User: The target is dTDP-4-dehydrorhamnose 3,5-epimerase from Eubacteriales.

Target sequence: MEIIKQSKISGCFLLKPKTFGDERGTLIKPYHSDSYKALGLHSEYNEELVVTSHKNVIRGLHFQNPPFPQIKVVSCVMGRILDVVVDIRKGSPTYGEWEGFILDNENNYSLYVPEGMAHGYAVYSENTIVCYRMSNVFMPQLDSGIKWDSAGVLWDIESPIISPKDSGLISFDKFESRFVYK

Starting minibinder: EITASDVLEYDIDDDGDVVLRFRDPDGSTPHNSGTITFDPSEASDERIERLADRALEYYERLLARRRRRRRRRR

Predicted complex (target, then binder):
Amino acid sequence: MEIIKQSKISGCFLLKPKTFGDERGTLIKPYHSDSYKALGLHSEYNEELVVTSHKNVIRGLHFQNPPFPQIKVVSCVMGRILDVVVDIRKGSPTYGEWEGFILDNENNYSLYVPEGMAHGYAVYSENTIVCYRMSNVFMPQLDSGIKWDSAGVLWDIESPIISPKDSGLISFDKFESRFVYK
Amino acid sequence: EITASDVLEYDIDDDGDVVLRFRDPDGSTPHNSGTITFDPSEASDERIERLADRALEYYERLLARRRRRRRRRR
């Protein structure tokens, strides 16, 4: 496990997991508690999701509010995505800025998403499989988000498939964040 | 009127990856600025030109909205 890029957004890291391969295929370790501890990353995750998506889906931009916010580790185990964070920590030098990284099953990168990010992704391949690990379990009363097209993210999808829930999220311009940069 | 060079900066990082930086042309806060990092094979001229066009469209609408807010104050 190594950090291969640090985002301009503090606390966000692009990770390269240990990968093993032979004639049968590939084994990837996107999470290992001792490796995360050695890198100074959060190492206790209480929920994992596996999400399948059609091509041209956009999901996000999502976060869970205090007092139980989420650190996320995002991996694309099959297919290709543009994984995106928007910094919503009030007082951050990068407040309102976004960053996107390509995650796919060729690079095997993971994105480490700190608390106080609105997170989403655009799906560039059919039958794409994304795995998430979250530091805190989902809590519906704290679940929130900002509208996918309201923060200047350039998704590079002409006609995206977007859920009714995500289409109805508040615009970034009207959003009042509960996160404070430390 | 803004141009692509006002809102998009192209760079190559130390790993040889293409970095596209999109800047809010007004420079005000909060900002609609962002970055995409591509492997070189994903950064075709066609993709970069398409992203530049989409960025111009987005930022022109943003500037127009800001001008409408300023006019209401007069």
């Amino acid at each position: 496990m190594e950090i291969i890029k640090q985002s301009k957004i503090s606390g966000c890291f692009l990770l390269k997991p240990k990968t093993f391969g032979d004639e049968r295929g590939t084994l990837i370790k996107p999470y290992h508690s001792d490796s995360y501890k050695a890198l100074g990353l959060h190492s206790e995750y209480n929920e994992e999701l596996v999400v399948t998506s059609h091509k041209n889906v956009i999901r996000g931009l999502h976060f869970q509010n205090p007092p139980f916010p989420q650190i996320k580790v995002v991996s694309c185990v099959m297919g290709r995505i543009l994984d995106v964070v928007v910094d919503i920590r009030k007082g951050s030098p990068t407040y309102g800025e976004w960053e996107g990284f390509i995650l796919d099953n060729e690079n095997n990168y993971s994105l480490y998403v700190p608390e106080g990010m609105a997170h989403g992704y655009a799906v560039y391949s059919e039958n794409t499989i994304v795995c998430y690990r979250m530091s805190n379990v989902f809590m519906p009363q704290l679940d929130s988000g900002i509208k996918w097209d309201s923060a200047g993210v350039l998704w590079d999808i002409e006609s995206p498939i977007i859920s009714p829930k995500d289409s109805g999220l508040i615009s970034f311009d009207k959003f009042e964040s509960r996160f404070v940069y430390k | 009127e803004i141009t692509a060079s006002d809102v998009l900066e192209y760079d190559i990082d130390d790993d040889g990856d293409v970095v596209l930086r999109f800047r809010d042309p007004d420079g005000s806060t909060p900002h609609n600025s962002g970055t995409i990092t591509f492997d070189p094979s994903e950064a075709s001229d066609e993709r970069i030109e398409r992203l530049a066009d989409r960025a111009l469209e987005y930022y022109e609408r943003l500037l127009a909205r800001r001008r409408r807010r300023r006019r209401r104050r007069r």

All structures and outcomes here are computed rather than measured, with each effect judged from a prediction of the interface.

What does R50E, in the binder's helix, do?

Reply: R50E is predicted to bind far worse. The binder's R50 forms a salt bridge with target D156, and with glutamate there the complex has no reliable pose. Reversing the charge probably turns that attraction into repulsion. The starting design remains the parent.

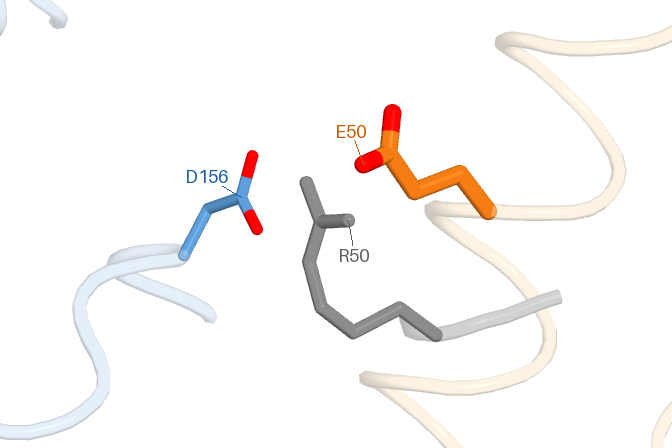
R50E beside target D156, with the old side chain in gray, the new one in orange and the target in blue. Here and below, any dashes link polar atoms that lie close in one sampled model; the text counts only contacts that most of the models share.

User: What about G34N+R54Q, in the third strand and the helix?

Reply: This pair is predicted to bind about as well as the parent and is not kept. Binder G34 hardly reaches the target, whereas N34 rests against target E97 and W98 and hydrogen bonds to the W98 backbone, which binder S33 stops pairing with. Binder Q54 replaces the arginine's salt bridge to target D156 with hydrogen bonds to the same residue. Gains and losses may simply cancel.

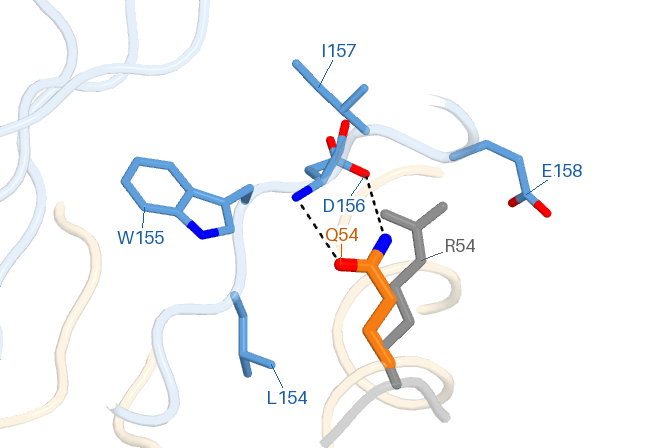
R54Q with target L154, W155, D156, I157 and E158.

User: How does F22N+R50P fare, with F22 in the second strand?

Reply: It is expected to be a much weaker binder, with no dependable placement on the target. In the parent, F22 lies against target W98 and L154, a hydrophobic patch that suits small, polar asparagine poorly. Proline removes the binder's R50 salt bridge and may distort the helix. Either mutation could be responsible.

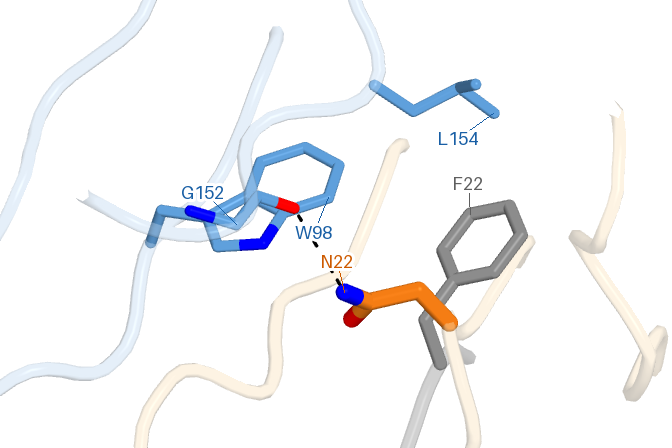
F22N with target W98, G152 and L154.

User: And T35I, in the third strand?

Reply: T35I is predicted to bind better and becomes the parent. Binder T35 pairs its backbone with target W98 and G100, touches target E99 and hydrogen bonds to target K8. Isoleucine keeps the backbone pairing and the E99 contact, and trades the side-chain hydrogen bond for packing against K8, while binder T37 loses touch with target F101. Like threonine, isoleucine is beta-branched and suits a strand, and it probably covers the carbon portions of the two charged side chains better.

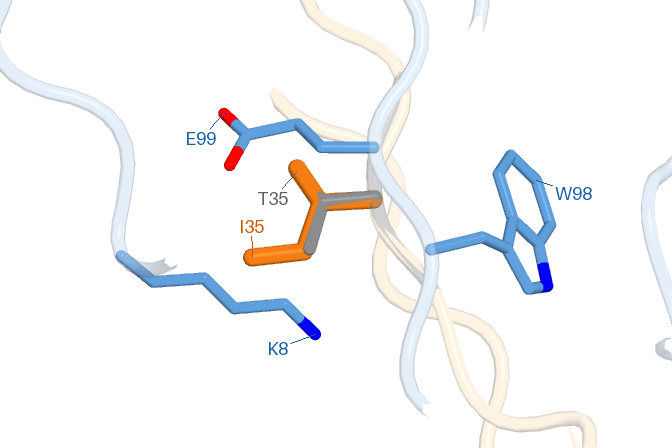
T35I with target K8, W98 and E99.

User: What happens with G34D next door?

Reply: Predicted binding is far worse. The binder's glycine only grazes target K8 and W98, yet with aspartate no convincing complex emerges. Size alone seems an unlikely cause, since asparagine fit here in round 2, albeit in a different background. The negative charge may be unwelcome near target E97 and E99.

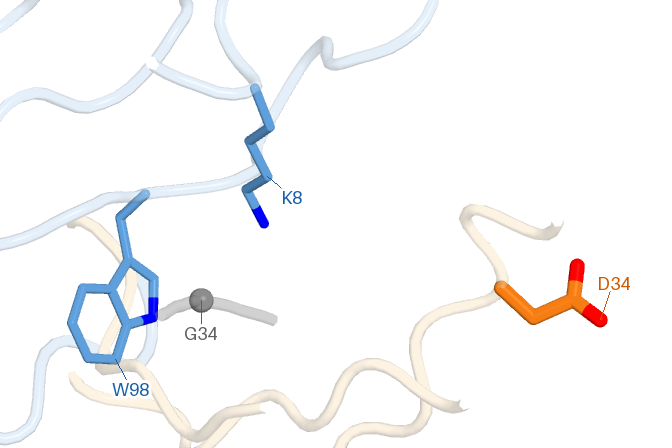
G34D laid onto the parent's pose, with target K8 and W98.

User: What about S33V+R47G, in the loop before that strand and in the helix?

Reply: The result is expected to be a far weaker binder, and its pose is uncertain. Binder S33 hydrogen bonds to target W98 through its backbone, which valine could still do unless its branching reshapes the loop. Glycine removes the salt bridge from binder R47 to target D156 and may loosen the helix. The two effects cannot be separated.

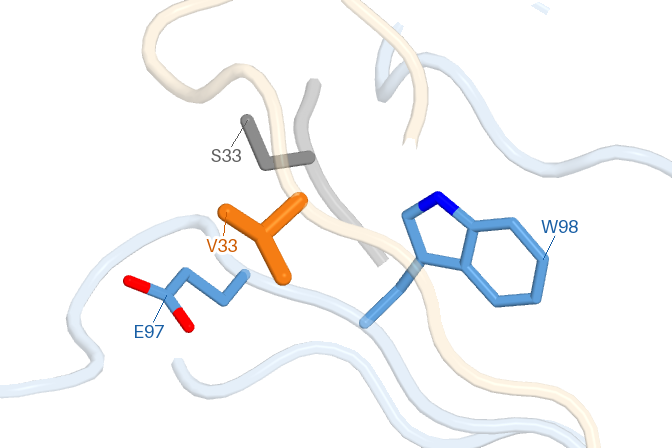
S33V with target E97 and W98.

User: How does Y58E, farther along the helix, compare?

Reply: It is predicted to bind much worse than the parent, with no settled pose. Binder Y58 lies against target G152 and hydrogen bonds to its backbone. Glycine leaves room for a flat ring to come close, so glutamate likely sacrifices a snug fit while adding negative charge to a helix that faces target D156.

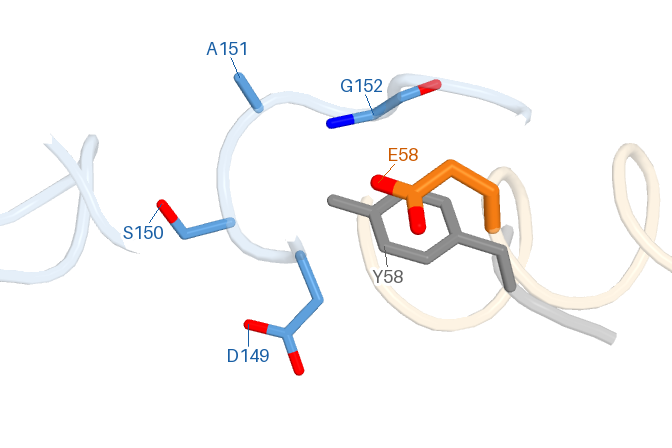
Y58E with target D149, S150, A151 and G152.

User: And S33V paired with A55G in the helix?

Reply: A much weaker binder is expected, and the modelled complex is unreliable. Binder A55 touches target L154, and glycine removes that methyl group while favoring a helix less. S33V appears in both this round and round 6, which makes it a suspect, but each time it comes with a new glycine in the helix.

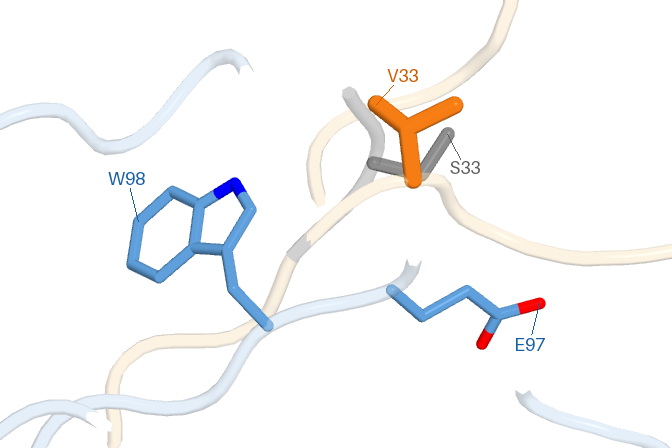
S33V from this pair, with target E97 and W98.

User: What does R47Y+R54K do to the helix face?

Reply: This variant is predicted to bind far worse. Both binder arginines form salt bridges with target D156, whereas Y47 and K54 only rest against it. The hydrogen bond from binder Y58 to target G152 also disappears, as does the contact between binder H31 and target Y95. Lysine keeps the charge but apparently does not reproduce arginine's geometry. Since the round 2 variant tolerates glutamine at 54, losing R47 may matter more, though neither mutation is tested alone.

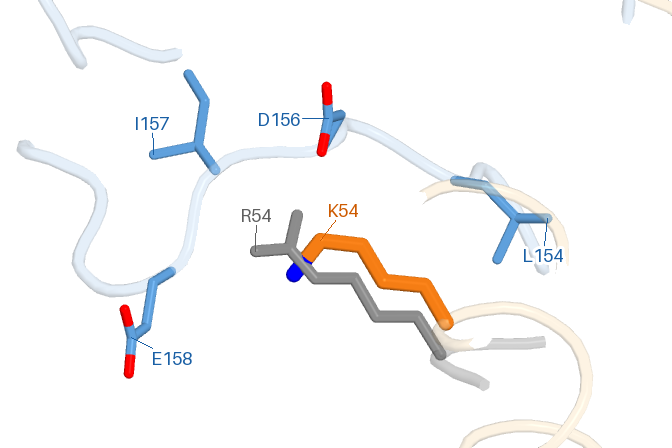
R54K with target L154, D156, I157 and E158.

User: What about F22M+R47I, in the second strand and the helix?

Reply: It is expected to be a far weaker binder. Binder M22 still reaches target L154 but misses target W98, which the phenylalanine ring contacts. Binder I47 scarcely meets target D156 and cannot form a salt bridge. Hydrophobic character alone seems insufficient, although the cost of each mutation is unknown.

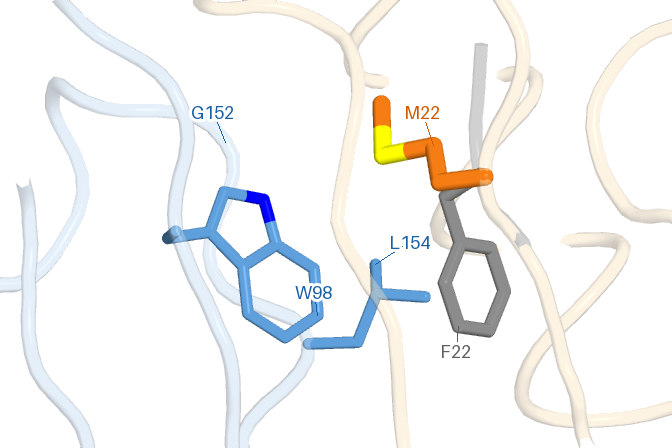
F22M with target W98, G152 and L154.

User: How does D15S, in the loop between the first two strands, turn out?

Reply: Predicted binding is essentially unchanged, so the parent stays. Binder D15 forms a salt bridge with target K5, while serine makes no lasting contact, and the bridge from binder D17 to K5 goes too. These bridges seem to contribute little, perhaps because binder D13 still pairs with the same lysine.

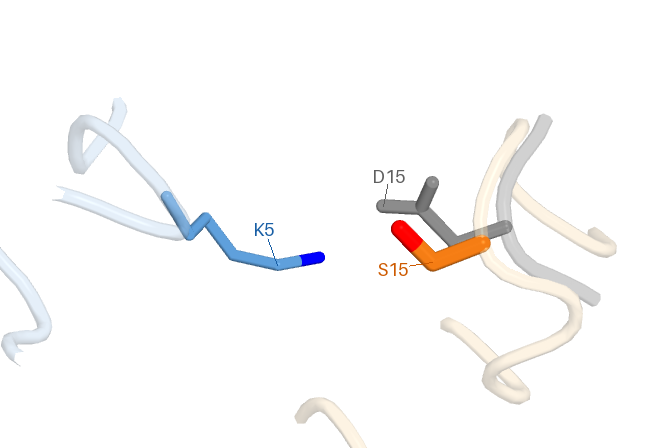
D15S with target K5.

User: And D17L+R50N, in the second strand and the helix?

Reply: Together they are predicted to bind much worse, leaving no trustworthy pose. Each removes a salt bridge, from binder D17 to target K5 and from binder R50 to target D156. The first vanishes at no evident cost in round 11, so R50N is the likelier cause, though leucine could bring problems of its own.

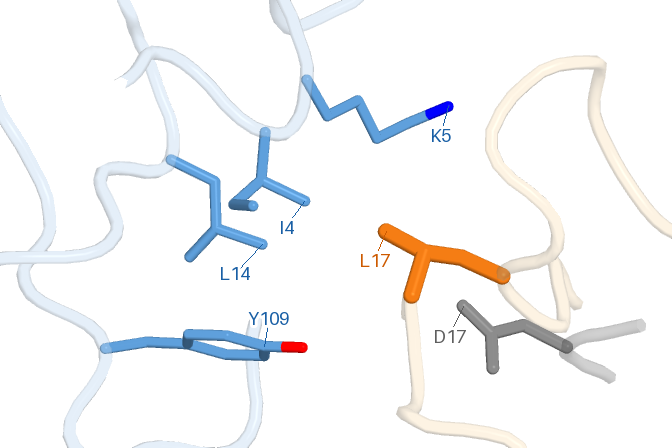
D17L with target I4, K5, L14 and Y109.

User: What about E42D+L51Y, in the loop before the helix and the helix itself?

Reply: This design is expected to be a much weaker binder and has no well-defined pose. Binder E42 lies along target R80 and forms a salt bridge with it, which the shorter aspartate may struggle to reach. Binder L51 sits against target D156, where a bulky tyrosine could crowd the interface. Both explanations are plausible.

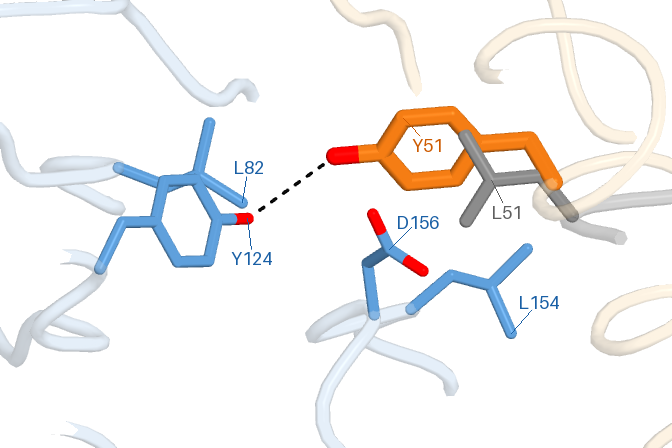
L51Y with target L82, Y124, L154 and D156.

User: What if those two regions carry E42L+R50V?

Reply: Binding is predicted to be far worse, with no credible docking. Leucine removes the binder's negative charge near target D104, but also its salt bridge to target R80. Valine cannot pair with target D156 and is a poor helix former. Every replacement of binder R50 so far accompanies a large predicted loss, though only R50E stands alone.

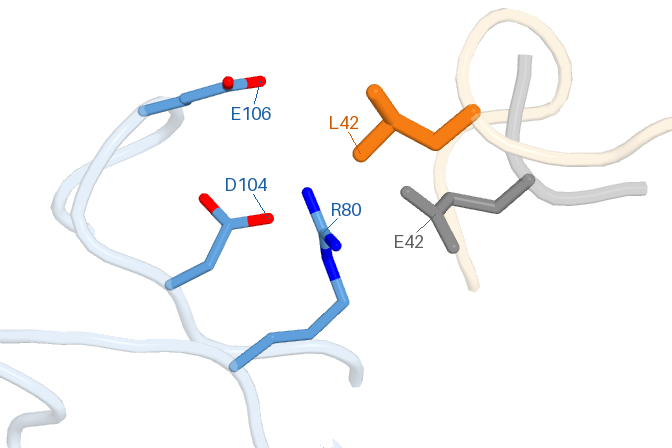
E42L laid onto the parent's pose, with target R80, D104 and E106.

User: How about D15N+D39P, in the early loop and just after the third strand?

Reply: This pair is expected to be a far stronger binder and becomes the parent. Binder N15 exchanges the salt bridge to target K5 for a hydrogen bond to the backbone of target I4. Binder D39 has no consistent contact, whereas P39 nestles against target I102 and may stiffen the loop. Binder T37 gains a hydrogen bond to target K5 and regains contact with target F101, while binder D17 loses its salt bridge and binder E42 no longer sits near the like-charged target D104. Backbone bonding and hydrophobic packing appear to outweigh the lost charge pairs, but neither mutation can be credited alone.

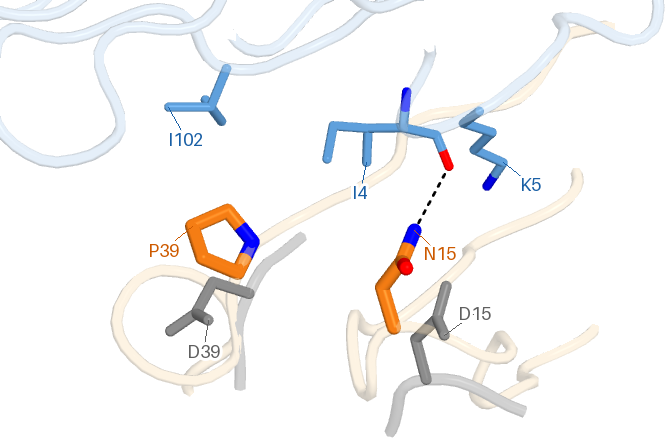
D15N+D39P with target I4, K5 and I102.

User: And F22Y+F38R, in the second and third strands?

Reply: It is predicted to bind far worse and finds no reliable pose, so it is dropped. Tyrosine adds a hydroxyl where binder F22 meets target W98 and L154. Arginine puts a charge where binder F38 covers target I102. Both add polarity to hydrophobic contacts, and either could explain the loss.

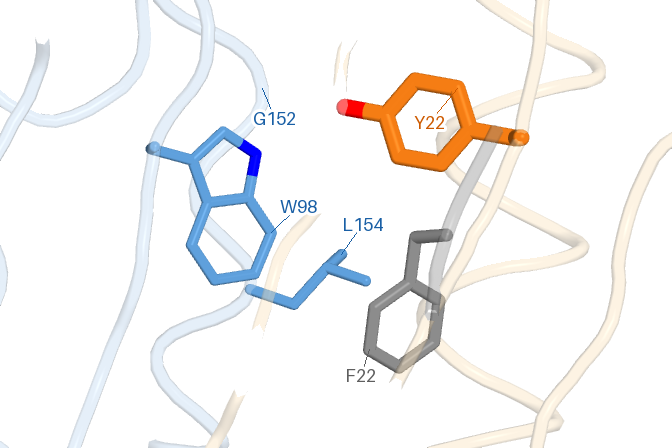
F22Y laid onto the parent's pose, with target W98, G152 and L154.

User: Which design comes out best, and what does this target want?

Reply: The best carries T35I+D15N+D39P and is predicted to bind far better than the start, with a confidently modelled interface.

Final sequence: EITASDVLEYDIDDNGDVVLRFRDPDGSTPHNSGIITFPPSEASDERIERLADRALEYYERLLARRRRRRRRRR

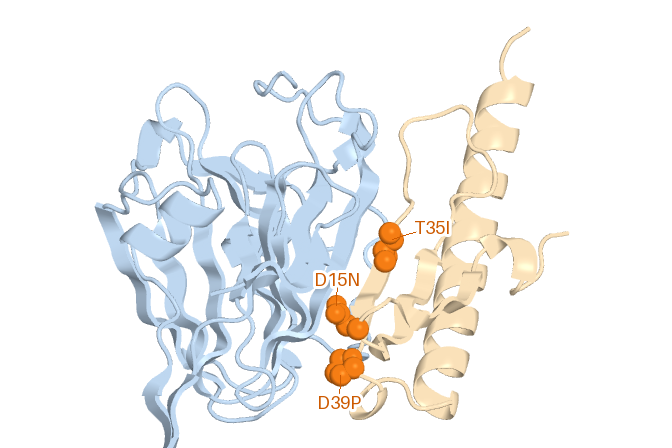
The final complex, with the target in pale blue, the binder in pale orange and the mutated side chains as orange spheres.

The predictions favor a binder that pairs its backbone with target W98 and G100 through S33, I35 and T37, with isoleucine preferred to threonine at 35. Hydrophobic side chains surround this pairing: binder F22 on target W98 and L154, binder I36 on target L82 and W98, and binder F38 and P39 on target I102. P39 is favored together with the neutral N15, which bonds to the target's I4 backbone.

On the helix, the predictions favor arginine at binder positions 47 and 50 facing target D156, with the clearest evidence for R50, and tyrosine at 58 against target G152. Binder E42 pairs with target R80, while the salt bridges from binder positions 15 and 17 to target K5 look dispensable.

The clearest things to avoid are acidic replacements at binder positions 34, 50 and 58. Evidence from paired mutations also argues, less firmly, against replacing the binder's F22, F38 or E42, putting valine at 33, adding bulk at 51, or placing glycine or proline within the helix.